Researcher: How does this starting design, an 81-residue minibinder, sit on its target, a DUF35 domain-containing protein from Pseudomonadota?

Target: MSTEQPETLPVPPTRLRTPFFMEYPLGLFNGRFSREMRDNGRLMGMVCRHCGFSMLPPQAVCSVCHGENFEDPQWVEMGPEATVAGFMSFNMPFIDTNDLSVQSSAYPVGVLMVDSPGRNAGFLWHYIGETDLSKVHNGMRVRAVFRPEAERKGLMTDILYWEPVRDPATTQGD

Starting binder: MDEELLRALQEVLDGGGDIDAAVDLFFDFMGVRDPRERRRARRALRRTVRRSRRLRRRDPGITLFQLMLRMAPLLVMVLNS

Here is the predicted structure of the unmutated complex.
């Protein structure tokens, strides 16, 4: 009966038949990841010392080789650019794991291969800052747009969206 | 392919559905159409789905999004190896 639990469900005006959220899990190493976004507007991921897999957000146990990275973690800056590996035409809101608040956007959701000095890209799901879907394609280059420092909270939503970068078409006639 | 993929993955995460059909929809989403590439990656993706189902029996908080977080990098990693 009470309205004291306002955020346990998706935003009521959602058009989704089954609500789906971007919910990033909290982990042992997420503290530095969160602080670097909040304080420095950058993505600090980790490279698995055993197989070289880029972990973004960082993880102590590699999801590919299952190797442990508790001692001497190899932190690396990733991004700020990424490549779109896939995208969805509908909106998938973020949900904050601490207070269950919902933040949504008009932008499509993409799987982003974030540039990494590791063996492969770091992977994030986030908004692509383009509402005209005919302009969105796999292989597209994008760049993270961070909120102003005063508005950042150490959450994935410290990034507003990933805006398209200009095509590297210097070899194309234009 | 958006809602169909999400529902298919949710269904297999819940212990039903057809894992290979859901994996095929995931290949479509990621733009992987080459049958050779699909063959190279199918076993790894199937394993990830099964592992997530197993983990979810112990932790009902395992979500569809967490499964999707694991599938995309695994696919690209396998195809680039």
């Amino acid at each position: 009966m009470s309205t004291e639990q306002p955020e346990t469900l998706p935003v009521p005006p959602t058009r989704l038949r089954t609500p789906f959220f971007m919910e990033y899990p909290l982990g042992l190493f997420n503290g530095r990841f969160s602080r670097e976004m909040r304080d420095n507007g950058r993505l600090m991921g980790m490279v698995c010392r055993h197989c070289g897999f880029s972990m973004l957000p960082p993880q102590a146990v590699c999801s590919v080789c299952h190797g442990e990275n508790f001692e001497d973690p190899q932190w690396v800056e990733m991004g700020p650019e990424a490549t779109v590996a896939g995208f969805m035409s509908f909106n998938m809101p973020f949900i904050d794991t601490n207070d269950l608040s919902v933040q949504s956007s008009a932008y499509p959701v993409g799987v982003l291969m974030v540039d990494s000095p590791g063996r492969n890209a770091g992977f994030l799901w986030h908004y692509i800052g383009e509402t005209d879907l005919s302009k969105v394609h796999n292989g597209m280059r994008v760049r993270a747009v961070f909120r102003p420092e005063a508005e950042r909270k150490g959450l994935m939503t410290d990034i507003l969206y990933w805006e398209p970068v200009r095509d590297p078409a210097t070899t194309q006639g234009d | 392919m958006d809602e169909e993929l999400l529902r298919a993955l949710q269904e297999v995460l819940d212990g039903g559905g057809d894992i290979d059909a859901a994996v095929d929809l995931f290949f479509d989403f990621m733009g992987v159409r080459d049958p050779r590439e699909r063959r190279r990656a199918r076993r790894a993706l199937r394993r990830t789905v099964r592992r997530s189902r197993r983990l979810r029996r112990r932790d009902p908080g395992i979500t569809l999004f967490q499964l999707m977080l694991r599938m995309a990098p695994l696919l690209v990693m396998v195809l680039n190896s």

Modeller: Mostly through hydrophobic contacts. Binder helix 4 lays F65, M68, L69, A72, P73, V76 and M77 across a surface that includes target Y24, F53, F123 and W125. From helix 2, F29 rests on target G86, F87, M88, V111 and W125. In helix 1, L6 meets target F20, M88, F90 and M92, and D2 hydrogen-bonds to target S89. These structures and all the binding effects are predictions, so they may be mistaken.

Researcher: F65R/M68A/A72G: good idea or bad idea for binding?

Modeller: Bad idea; predicted binding drops sharply. In the parent sequence, F65 and M68 both lean on target W125, and A72 on target F123. The variant has no reliable placement. Adding charge, trimming hydrophobic surface and loosening the helix with glycine could each contribute.

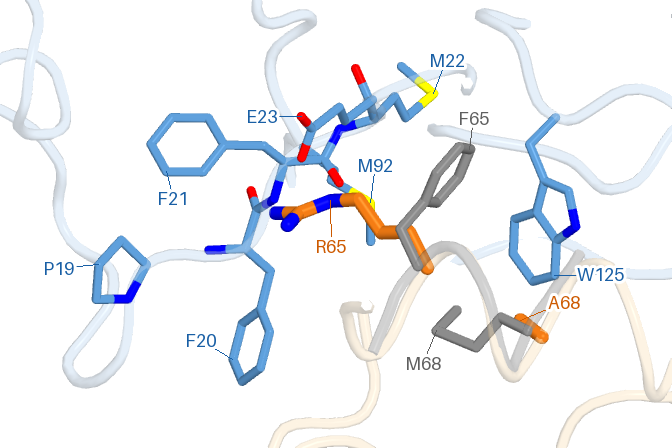
F65R and M68A, overlaid on the parent's pose near target M22, M92 and W125, with old side chains gray, new ones orange and target residues blue. These views use one predicted model apiece and draw its polar contacts as dashes; the discussion ignores those that don't recur across predictions.

Researcher: Summarise the binding consequence of F29G/F65P/A72P.

Modeller: Greatly reduced binding is predicted, again without a trustworthy pose. Both phenylalanines that meet target W125 disappear. Proline also lacks the amide hydrogen a helix needs, so helix 4 may distort. I can't separate these effects.

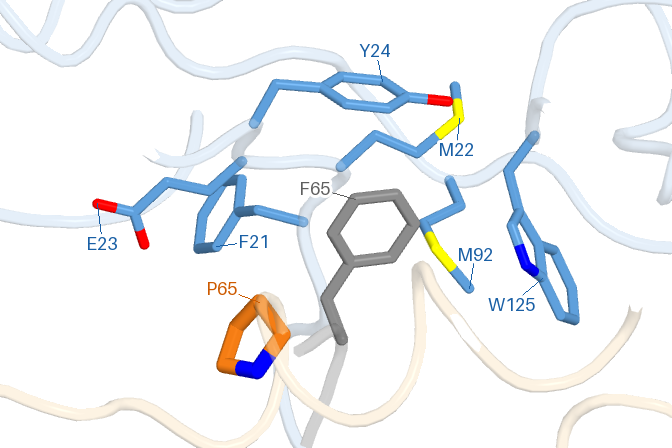
F65P, overlaid on the parent's pose near target M22, Y24 and W125.

Researcher: Does Q66E bind the target more tightly than the parent sequence does?

Modeller: No, about as tightly in the prediction. Q66, on helix 4, only grazes target E23 and P25, and the glutamate just brushes P25. The new charge finds no partner, and the parent sequence stays.

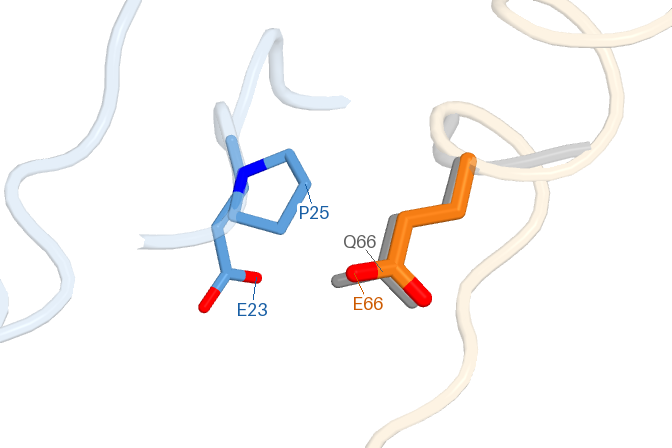
Q66E beside target E23 and P25.

Researcher: And does V76H, further along that helix, bind more tightly?

Modeller: No; predicted binding is weaker. Histidine keeps the valine's contact with target F123 and adds target M113, while binder L69 gains target L124. However, binder L6 loses target F90, and binder F65 loses target E23 and Y24. A larger, more polar ring may suit this greasy spot less well.

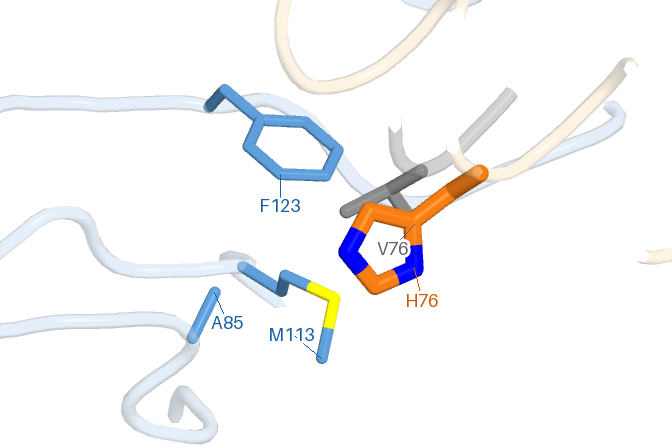
V76H with target A85, M113 and F123.

Researcher: Could P73K give the binder a tighter hold?

Modeller: Yes, a much tighter predicted hold, and this becomes the parent sequence. Proline lay against target F53 and F123; lysine keeps only F123. Elsewhere, backbone hydrogen bonds appear from binder F29 to target N138 and from binder F65 to target W125. F65 also trades target E23 and Y24 for F20, and binder L69 leaves target Y24. My inference is that removing a proline lets helix 4 settle better, while lysine's long carbon chain still covers the aromatic ring.

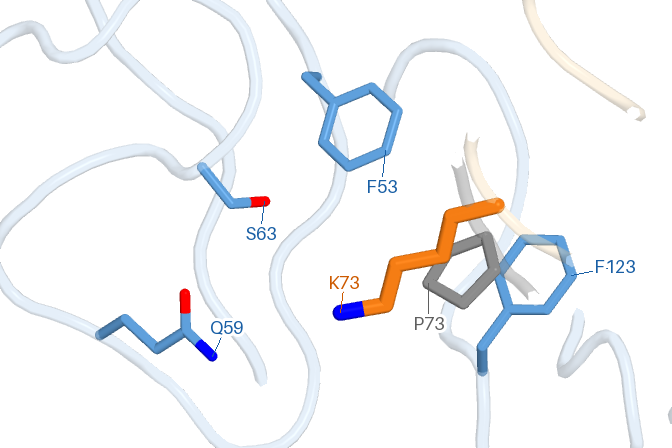
P73K among target F53, Q59, S63 and F123.

Researcher: Is E3L/F29L/K73Q a good idea or a bad one?

Modeller: A bad one; modelled affinity falls steeply. L3 reaches target F20 and F90, where E3 had no stable contact. Q73 stays on target F123 and hydrogen-bonds to the backbone of target S54. But L29 retains only target F87 and W125, giving up G86, M88, V111 and the bond to N138. Binder F65 loses its bond to target W125 too. Losing the broad ring at 29 is a plausible cause, though it isn't isolated.

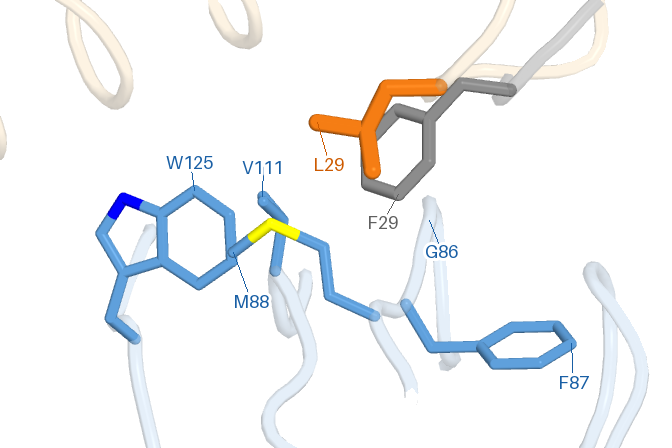
F29L against target G86, F87, M88, V111 and W125.

Researcher: What is the binding consequence of L69E?

Modeller: Strongly reduced predicted binding. L69 now nestles among target V111, F123, L124 and W125, and with glutamate there is no dependable pose. A carboxylate would have to shed water to enter that hydrophobic pocket, probably with little in return.

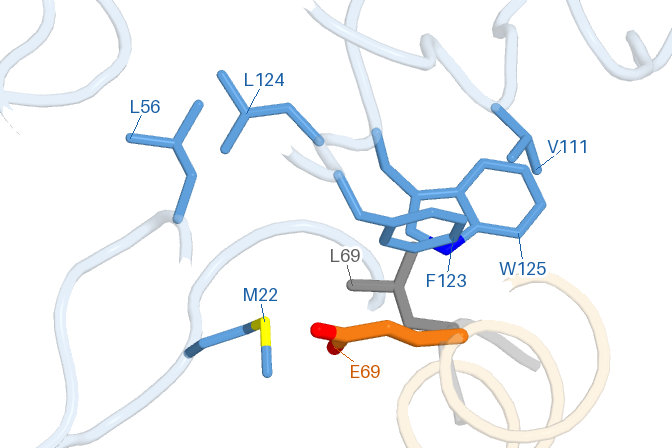
L69E near target V111, F123, L124 and W125.

Researcher: Does L69I bind more tightly than the parent sequence?

Modeller: No, about as tightly, as modelled. Isoleucine matches leucine in size and hydrophobic character, and reaches the same target residues. The pocket seems to tolerate the different branching. Leucine stays.

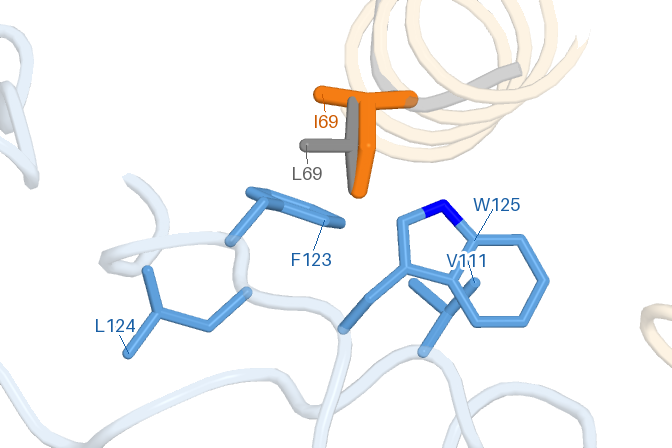
L69I with target V111, F123, L124 and W125.

Researcher: With L69V, is binding to the target tighter?

Modeller: No; it is predicted to be far weaker. Valine still touches target F123 and W125 but falls short of V111 and L124, and binder F29 loses its backbone bond to target N138. Valine branches like isoleucine but is a carbon smaller, which suggests the pocket needs filling as well as a nonpolar occupant.

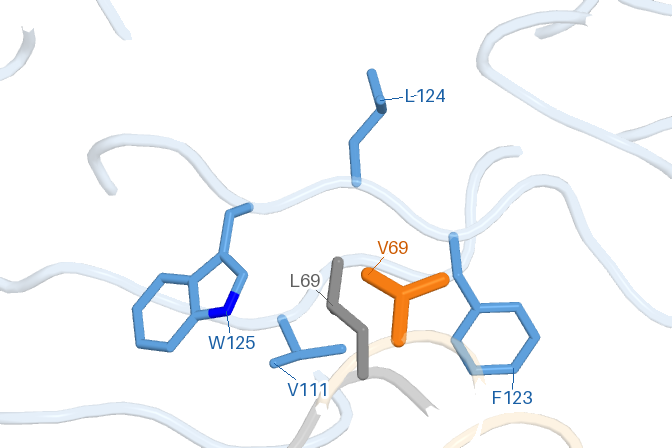
L69V facing target V111, F123, L124 and W125.

Researcher: Could F29M/L69M/A72F tighten the hold?

Modeller: No, the computed hold is much looser, with no convincing placement. Flexible methionines replace F29 and L69, both of which sat on target V111 and W125, and a bulky ring replaces the small A72 against target F123. Everything remains hydrophobic, so shape is the likely problem, but no single mutation can be blamed.

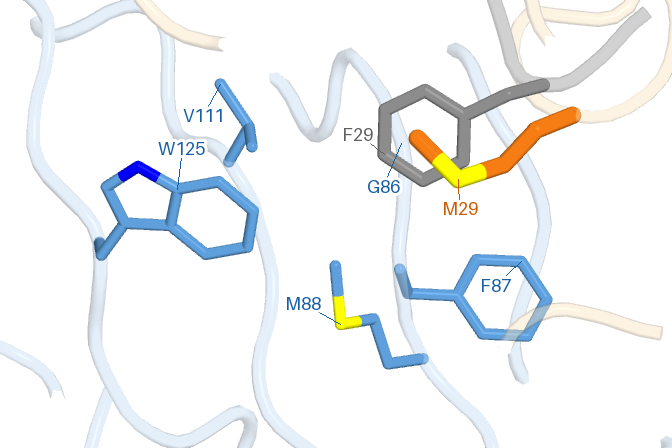
F29M near target F87, M88, V111 and W125.

Researcher: E3Q/L64Y/M77L: good or bad for binding?

Modeller: Bad; predicted affinity drops heavily, and the pose is uncertain. In the parent sequence, E3 and L64 make no lasting target contact, while M77 rests on target F53. Leucine might fit there poorly, or tyrosine might disturb the binder's own fold, but the contacts don't explain a loss this large.

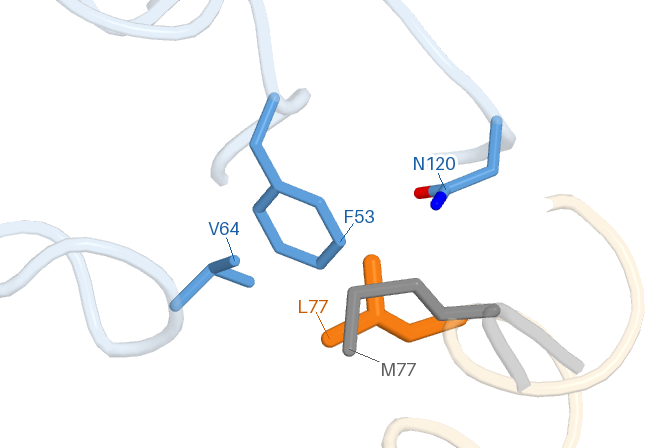
M77L near target F53, V64 and N120.

Researcher: Sum up what Q66E/R70D/M77H does to binding.

Modeller: It enhances predicted binding, and all three mutations enter the parent sequence. Where Q66 skimmed target P25, E66 forms a salt bridge with target R15. H77 takes over methionine's contact with target F53, position 70 has no steady partner before or after, and binder F65 loses target F20. The salt bridge is an appealing explanation, and replacing R70 with an acid may make the area more welcoming to that arginine. Still, Q66E alone made no clear difference in the starting design, so the credit belongs to the set.

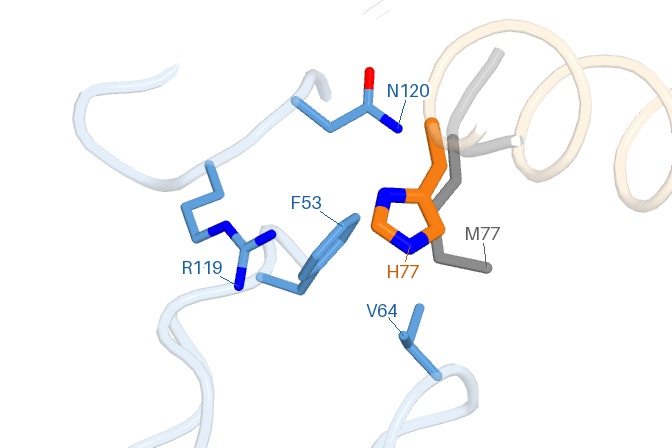
M77H with target F53, V64, R119 and N120.

Researcher: Does G61S bind more tightly than this parent sequence?

Modeller: No, predicted binding is about level. In the loop before helix 4, glycine barely reaches target R15, and serine barely reaches target E23. Neither seems to contribute much, and glycine remains.

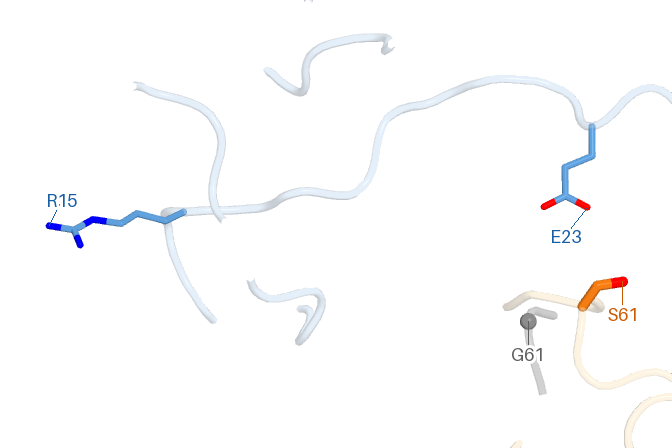
G61S near target R15 and E23.

Researcher: Does the A21R/L64K/V76H variant bind the target more tightly?

Modeller: No; it is expected to bind far more weakly. Binder positions 21 and 64 have no consistent target contact in either form. H76 keeps valine's contacts with target M113 and F123 and adds N120. V76H was already unfavorable alone, so it may contribute, and lysine at 64 could unsettle the binder's own packing. The contacts themselves don't account for the drop.

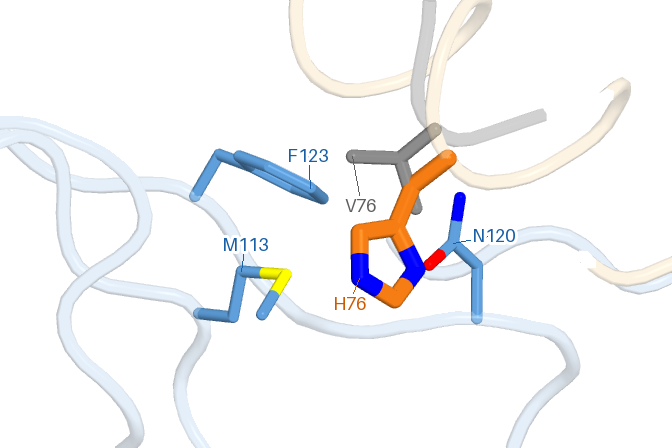
V76H beside target M113, N120 and F123.

Researcher: Could A21R alone give a tighter hold?

Modeller: No, the predicted hold stays similar, and the mutation isn't kept. This helix 2 position makes no steady target contact as alanine or arginine. Binder K73 loses a hydrogen bond to target S63, with little apparent cost. That points toward L64K, V76H or the combination as the source of the previous design's loss.

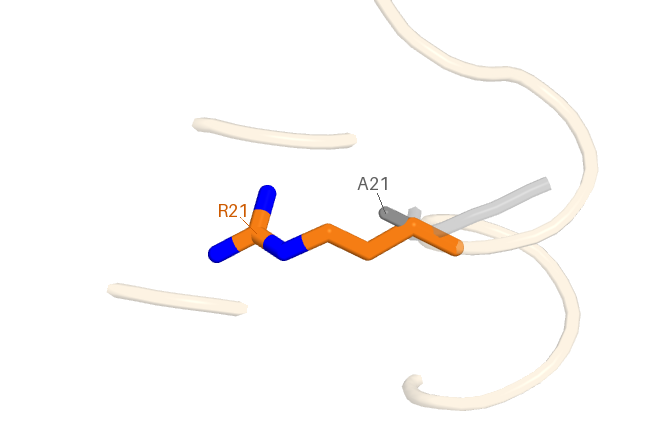
A21R, with no target residue close enough to be drawn.

Researcher: Which design comes out best overall?

Modeller: The one carrying Q66E/R70D/P73K/M77H. It is predicted to bind far better than the start, and its interface is modelled with confidence.

Final binder: MDEELLRALQEVLDGGGDIDAAVDLFFDFMGVRDPRERRRARRALRRTVRRSRRLRRRDPGITLFELMLDMAKLLVHVLNS

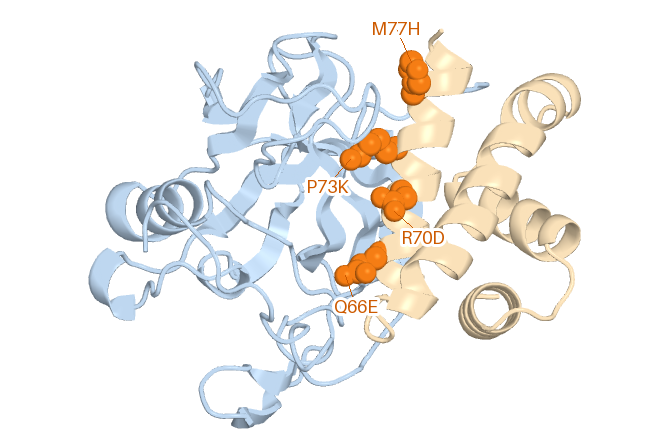
The whole final complex, with the target pale blue, the binder pale orange and the side chains that differ from the start as orange spheres.

Researcher: So what does this target want from a binder?

Modeller: The predictions favor a closely fitted hydrophobic center over target V111, F123, L124 and W125. Binder position 69 gives the clearest lesson: leucine or isoleucine, rather than something shorter or acidic. Around it, they favor keeping F29 on the strand at target G86 to M88, F65 and M68 on target W125, and a small A72 on target F123, although those only changed in groups. Lysine is preferred to proline at 73, and valine to histidine at 76.

Toward the edges, the best model has binder D59 and E66 pairing with target R15, H77 on target F53, and D2 and L6 along target M88 to F90. Backbone hydrogen bonds link binder F29 and M30 to target N138, and binder F65 to target W125. The predictions argue against proline within helix 4, charge or empty space in the central pocket, and assuming that an extra contact means a better fit.